# Designing a minibinder for a DUF1254 domain-containing protein from Massilia

Target sequence: MKYTGFFLAGAILAGAAIAATPASPAVQSMERIAGVYKHRFMSAFIVPGKDETESYQAEDIVEIVPYDRDHVYVRVHLDFFNGHTCGIYGMARFEDGMFVYRDPEPPIAGDAPCVLKIGEKNGKLTLTDRVPSDAGRTCAAYCGARGSLDYEIGMDKRRPIRYLERLKGSRQYKDARDALLQSTPAS

Starting binder: NDDDEEEEKKEFKIFKELLPLAEKYKDDPDKVLEIYKIVKKYKLEYEGSQRFQQYLNYLTKILLPF

Co-folded model of the target and the binder:
């Protein structure tokens, strides 16, 4: 039972106001960026040895769902020319003004661990896998020969997620949750 | 968990079956298209692990290196 409504006796509203805590920077940030971002465009691919190209409708999708006070679930799907894609999902923790995803598994080829930063700048949702900022693409294994998780999309593309129950039932969401729980020490 | 381990075995088996086909036929445009359609179907329709996405991207690099 929440206590805030119990002061309707009117005598100590100042006490209730003092008990109200401002949202943390993490909570404020996730409230600003939570949602689904979509960008549809026409793309094409070329098969070597054929003169024809094949056009197809491509779509970038970024889903951001608050998980707890310090984490969001993120899923990214980016389409690039010639059939290449980037795809990644996981829990990102708020660190130094941005949400940071760290790949729970070691890299296959001894590459640097994948780190993806998600933030907001100049009216855009921003993604980068150049972490630290002078690094190459740390999440390149999640992309084809073309493609990068260095990406921006306008905040005006943000929409409420109307399929949240289905999203939370997905394997990707469950895997992300389970990976986070496994990284938490047992008490 | 056991469900994740079993699914990862299935995903690796799919990769092991497609990899030699991609390498064998990478210079045959019609076969590239056929094999890529299979890879694309997995990318779009199958809710796989993150490791599986890496397998599919590796196959794509072989089939469509540009």
């Amino acid at each position: 039972m929440k206590y805030t409504g119990f002061f309707l006796a009117g005598a100590i509203l100042a006490g209730a106001a003092i008990a109200a805590t401002p949202a943390s920077p993490a909570v404020q940030s996730m409230e600003r960026i939570a949602g689904v971002y979509k960008h549809r465009f026409m793309s094409a691919f070329i098969v070597p040895g054929k003169d024809e190209t094949e056009s197809y409708q491509a779509e970038d999708i970024v889903e951001i769902v608050p998980y707890d006070r310090d984490h969001v679930y993120v899923r990214v799907h980016l389409d690039f020319f010639n059939g290449h894609t980037c795809g990644i999902y996981g829990m990102a923790r708020f660190e130094d003004g941005m949400f940071v995803y760290r790949d729970p598994e070691p890299p296959i080829a001894g590459d640097a661990p994948c780190v993806l930063k998600i933030g907001e700048k100049n009216g855009k949702l921003t993604l980068t896998d150049r972490v630290p900022s002078d690094a190459g693409r740390t999440c390149a294994a999640y992309c084809g020969a073309r493609g990068s998780l260095d990406y921006e999309i306008g905040m005006d593309k943000r929409r409420p997620i109307r399929y949240l129950e289905r999203l939370k039932g997905s394997r990707q969401y469950k895997d992300a949750r389970d990976a986070l729980l496994q990284s938490t020490p047992a008490s | 968990n056991d469900d994740d381990e079993e699914e990862e075995k299935k995903e690796f088996k799919i990769f092991k079956e497609l990899l030699p086909l991609a390498e064998k036929y990478k210079d045959d445009p019609d076969k590239v298209l056929e094999i890529y359609k299979i890879v694309k179907k997995y990318k779009l329709e199958y809710e796989g692990s993150q490791r599986f996405q890496q397998y599919l991207n590796y196959l794509t690099k072989i089939l469509l290196p540009f």

All structures and binding outcomes here are computed predictions, not measurements.

## Round 1: L33→V and K43→Q

Q: In the binder's second helix, L33 rests against target F45 and V47, and K43 hydrogen-bonds to target T85. Do L33→V and K43→Q reduce predicted affinity?

A: No, they leave it about as is, and the starting design remains the current lead. V33 keeps the same neighbours and adds target K50, while Q43 still bonds to T85. Both replacements seem able to do the original jobs.

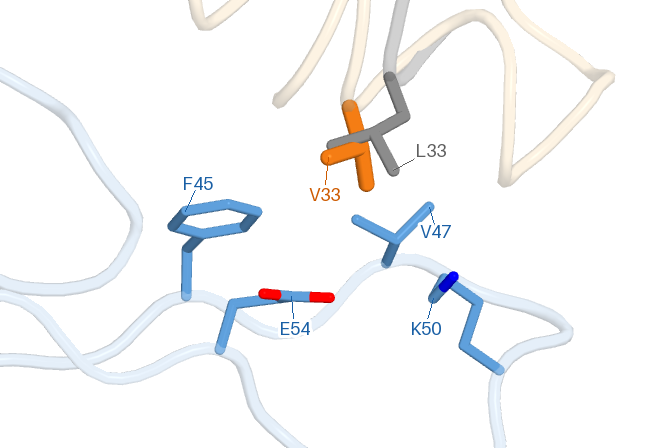
L33→V near target F45, V47, K50 and E54, with the old side chain gray, the new one orange and target residues blue. Each close-up shows one of several predicted models, with close polar atoms joined by dashes; the text goes by what most predictions agree on, which may be fewer bonds.

## Round 2: Q54→E

Q: Binder Q54, in the third helix, lies against target I108, A141 and Y142 and hydrogen-bonds to Y142. Does Q54→E give the target a stronger predicted partner than the current lead?

A: No, an equivalent one, so Q54 stays. E54 keeps the Y142 bond and adds one to the backbone of target I108, but puts negative charge near target D103. Gain and repulsion may cancel.

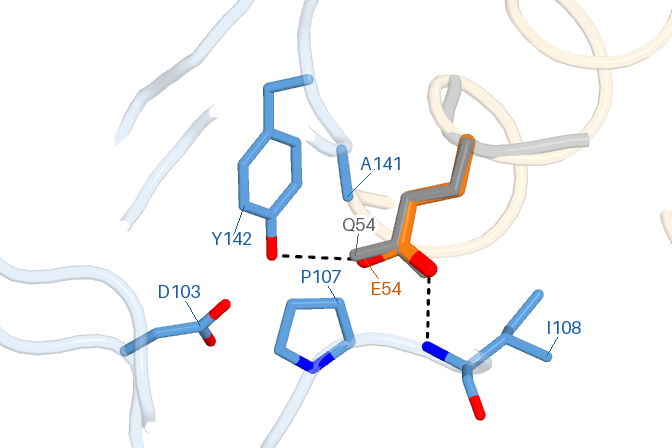
Q54→E among target D103, P107, I108, A141 and Y142.

## Round 3: R51→T

Q: Binder R51, in the third helix, forms a salt bridge with target E105, bonds to the P106 backbone and touches I108. How is modelled binding affected by R51→T?

A: It isn't, really, and the lead is unchanged. T51 makes no lasting contact with the target, which suggests that the arginine's interactions are dispensable.

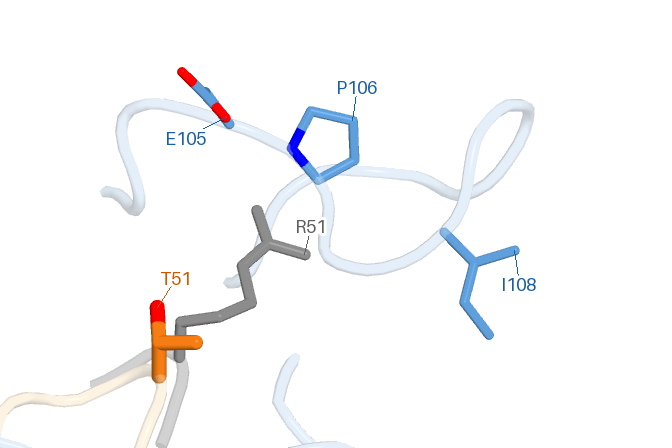
R51→T beside target E105, P106 and I108.

## Round 4: R51→F

Q: The lead still has R51 against target E105, P106 and I108. Does R51→F improve predicted recognition of the target?

A: No, recognition worsens in the model, and the mutation is dropped. The complex cannot be placed reliably. Since threonine is tolerated, the trouble is probably the rigid, greasy ring beside a charged loop rather than the missing salt bridge.

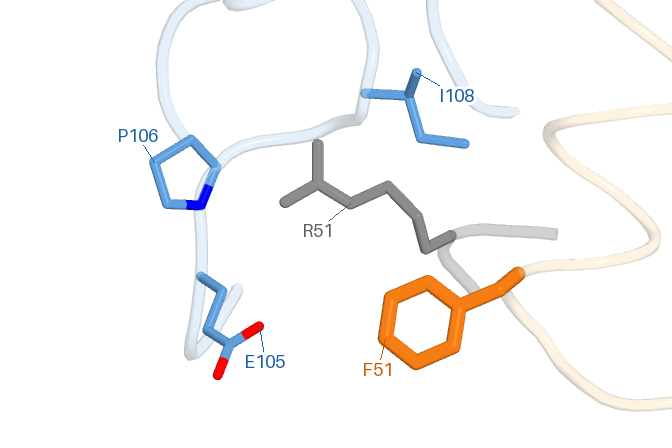
R51→F beside target E105, P106 and I108.

## Round 5: G48→Y and Q54→K

Q: Binder G48, in the loop before the third helix, only grazes target Y89 and R171, while Q54 lies against target I108, A141 and Y142. Is predicted binding tighter or looser after G48→Y and Q54→K?

A: Tighter, and both mutations enter the current lead. The backbones of binder Y48 and Y46 bond to target Q172, and Y46 meets target R75. K54 retains A141 and the Y142 bond. Replacing glycine may steady the loop, and lysine may suit the acidic surroundings, but neither can be credited alone.

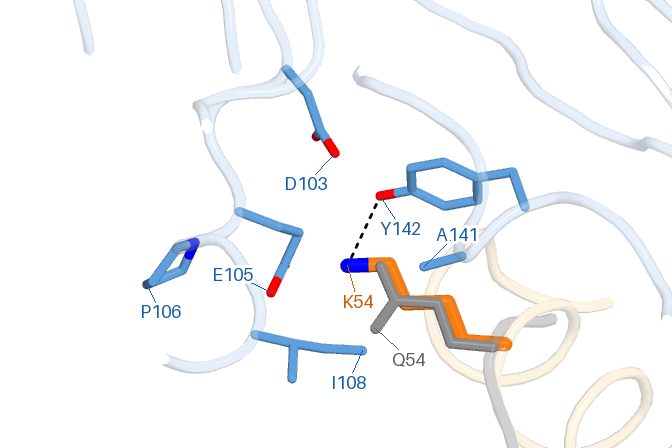
Q54→K among target D103, E105, P106, I108, A141 and Y142.

## Round 6: E7→Y

Q: In the current lead, E7 of the first helix leans on target R171. Does E7→Y reduce predicted affinity?

A: No, it stays about level, and E7 is kept. Y7 also leans on R171, although binder Y46 loses its backbone bond to target Q172. An acid and an aromatic ring can both partner arginine, perhaps equally well here.

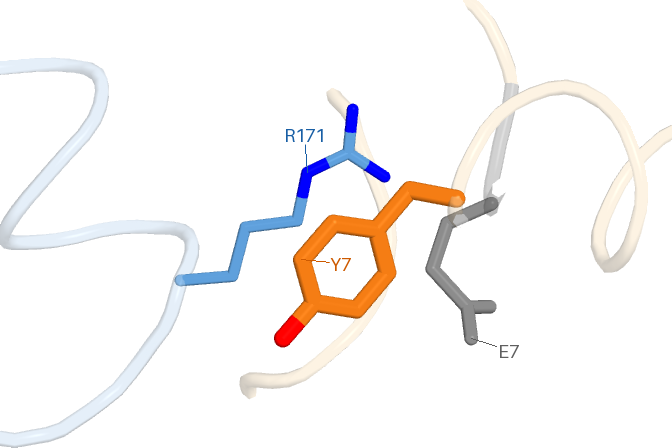
E7→Y next to target R171.

## Round 7: Y36→F

Q: Binder Y36, in the second helix, sits against target F45 and G83 and hydrogen-bonds to the G83 backbone. Does Y36→F make a stronger predicted partner than the current lead?

A: Yes, a stronger one, which becomes the lead. F36 keeps the packing without the hydrogen bond, and binder E47 regains a backbone bond to target R171. The ring is probably what matters, and the hydroxyl may cost more to strip of water than its bond repays.

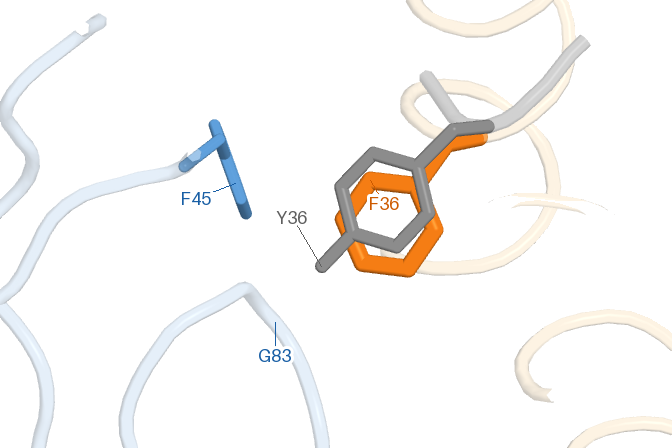
Y36→F against target F45 and G83.

## Round 8: S49→N

Q: Binder S49, just before the third helix, lightly brushes target Y89 and R171. How is modelled binding affected by S49→N?

A: Positively, and by a large margin, so N49 joins the lead. It has no stable target contact itself. Elsewhere, binder E7 takes over from E11 in a salt bridge with target R171, F36 reaches target N82 and H84, and binder D4 is no longer near the like-charged target D178. Asparagine may reshape the loop or cap the helix, reseating the binder indirectly.

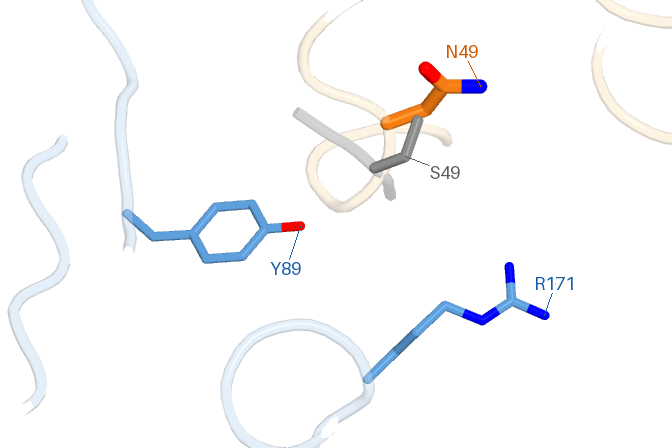
S49→N near target Y89 and R171.

## Round 9: L64→F

Q: In the binder's tail, L64 nestles against target V47 and N82, and its backbone bonds to H84. Does L64→F improve predicted recognition?

A: No, predicted recognition worsens, so L64 stays. F64 keeps those contacts and adds packing with target F45 and H84, while binder K61 loses a bond to the target C143 backbone. The ring may crowd a space better suited to leucine: touching more need not mean fitting better.

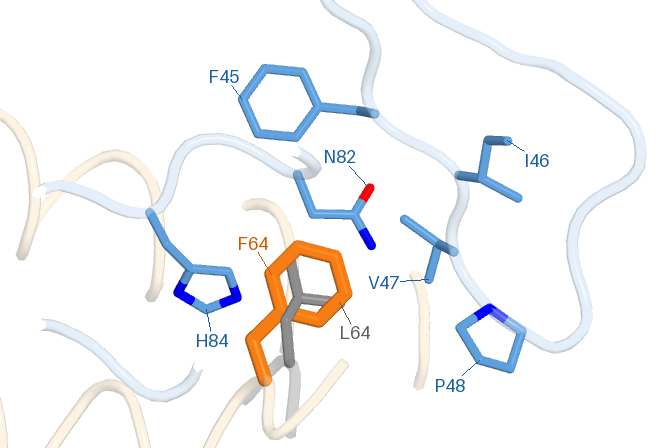
L64→F among target F45, I46, V47, P48, N82 and H84.

## Round 10: F15→Y

Q: Binder F15, in the first helix, has no regular contact with the target. Is predicted binding tighter or looser after F15→Y?

A: Neither, really, and the lead stands. Y15 also stays off the target, so its hydroxyl presumably has little to influence.

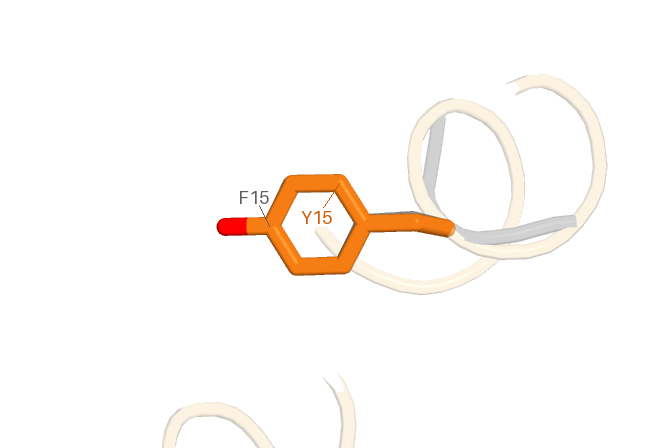
F15→Y, with no target residue close enough to draw.

## Round 11: L59→I

Q: Binder L59, in the third helix, does not engage the target. Does L59→I reduce predicted affinity?

A: No, it is essentially unchanged, and L59 remains. I59 is likewise disengaged, and the binder apparently accommodates either hydrophobic shape.

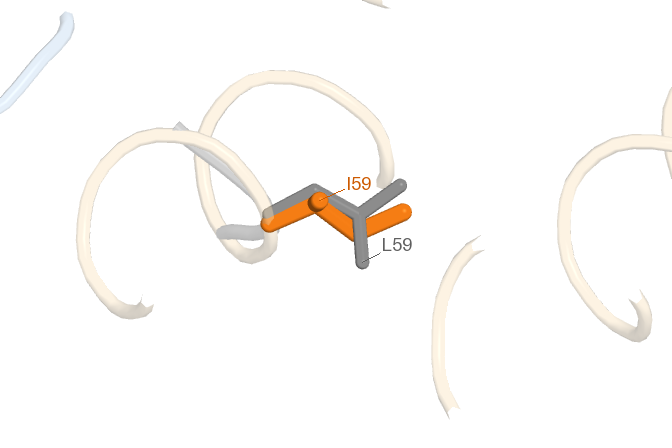
L59→I, with no target residue within drawing range.

## Round 12: Y58→F

Q: Binder Y58, also in the third helix, holds no consistent target contact. Does Y58→F give a stronger predicted partner than the current lead?

A: No, a comparable one, and it is not adopted. F58 gains no contact. Unlike at binder position 36, removing this hydroxyl changes little, probably because it lies outside the interface.

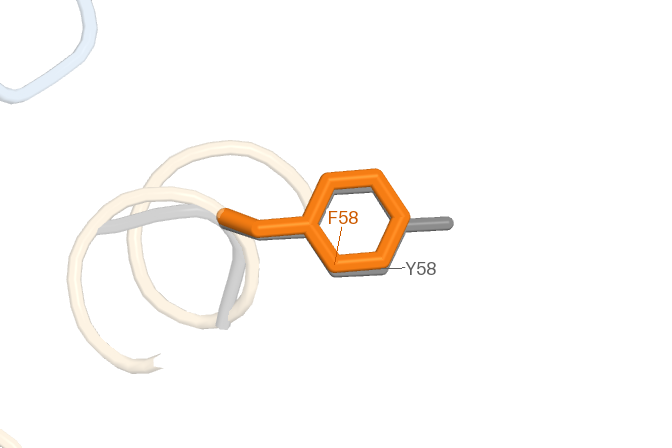
Y58→F, with no target residue near enough to show.

## Round 13: K43→R and F66→W

Q: Binder K43 hydrogen-bonds to target T85. The terminal F66 rests on target P48, with its backbone bonding to N82 and H84. How is modelled binding affected by K43→R and F66→W?

A: Negatively, and severely, so both are discarded. No dependable bound arrangement emerges. Tryptophan may be too large for the tail's niche, or arginine may disturb the T85 contact, and this round cannot separate the two.

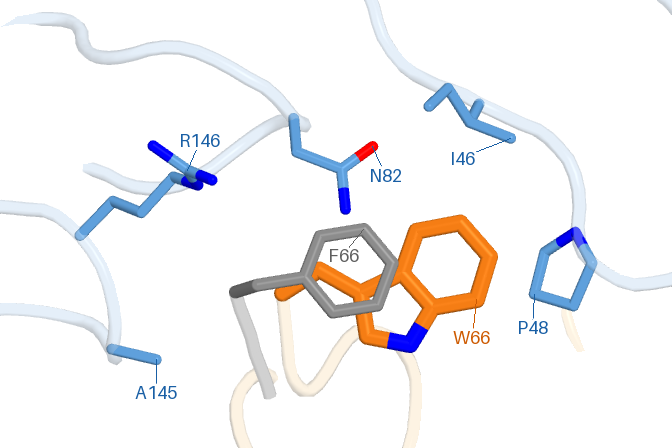
F66→W near target I46, P48, N82, A145 and R146.

## Round 14: D30→K and K54→Y

Q: Binder D30, in the second helix, forms a salt bridge with target K50. Binder K54 now pairs with target D103, bonds to the P106 backbone and lies against A141 and Y142. Do D30→K and K54→Y improve predicted recognition?

A: No, it becomes far worse in the model, and the lead keeps D30 and K54. K30 loses hold of the target, and Y54 only packs against target I108, A141 and Y142. Binder F36 and L64 also leave target N82. Losing the charge pairing is a plausible cause, though each mutation's share is unknown.

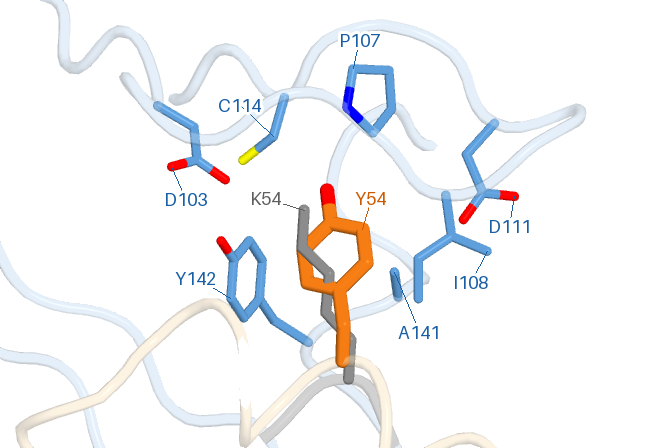
K54→Y near target D103, P107, I108, A141 and Y142.

## Round 15: V32→A

Q: Binder V32, in the second helix, only skims target V47. Is predicted binding tighter or looser after V32→A?

A: Neither to any real degree, so V32 stays. A32 no longer reaches the target, and binder K37 picks up target F45, suggesting that the valine contributes little. Binder K61 loses its bond to target C143 here too, so that loss alone is unlikely to explain round 9.

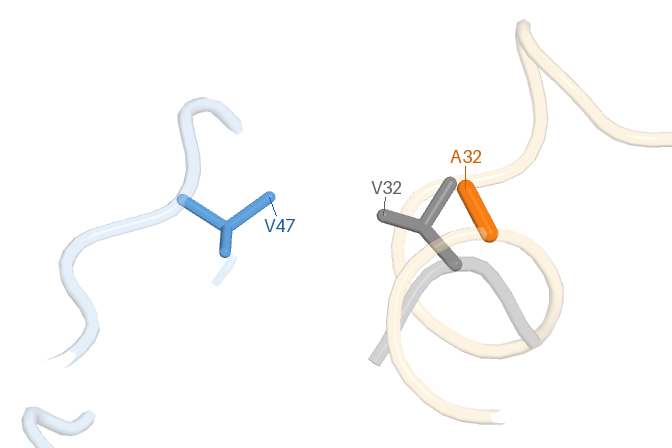
V32→A near target V47.

## The best design

The lead from round 8 is best overall. It carries Y36→F, G48→Y, S49→N and Q54→K, and is predicted to bind far better than the starting design, with a confidently modelled interface.

Final binder: NDDDEEEEKKEFKIFKELLPLAEKYKDDPDKVLEIFKIVKKYKLEYEYNQRFQKYLNYLTKILLPF

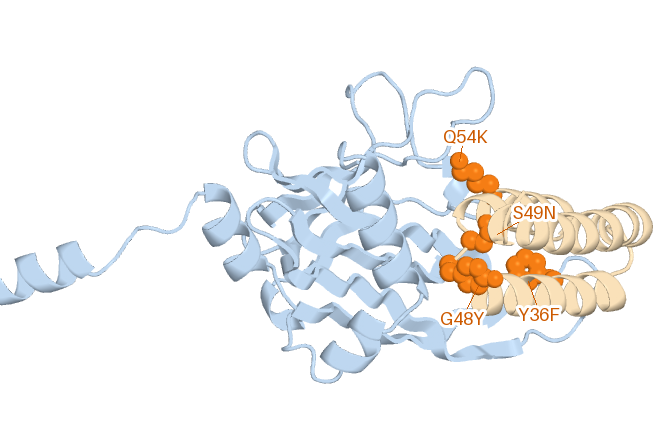
The final complex, with the target pale blue, the binder pale orange and side chains that differ from the start as orange spheres.

## What this target wants

The predictions favor well-fitted hydrophobic side chains along target F45, V47, P48 and N82 to H84: leucine or valine at binder position 33, phenylalanine at 36 and 66, and leucine at 64. In the binder's central loop they favor N49, the largest single gain, apparently for its effect on shape. Y48 against target R171 and Q172 and K54 near target D103 are supported as a pair.

Polar binder residues complete the modelled interface. D30 pairs with target K50, E7 with R171 and K37 with target E54, while lysine or glutamine at binder position 43 bonds to T85. Binder Q50 meets target Y89, Y101 and Y142, and N57 and K61 follow the target backbone from A141 to A145, though these residues, like K37, are never varied.

The predictions argue against phenylalanine at binder positions 51 and 64, against K43→R with F66→W, and against D30→K with K54→Y. Conservative changes at binder positions 15, 32, 58 and 59 make little predicted difference.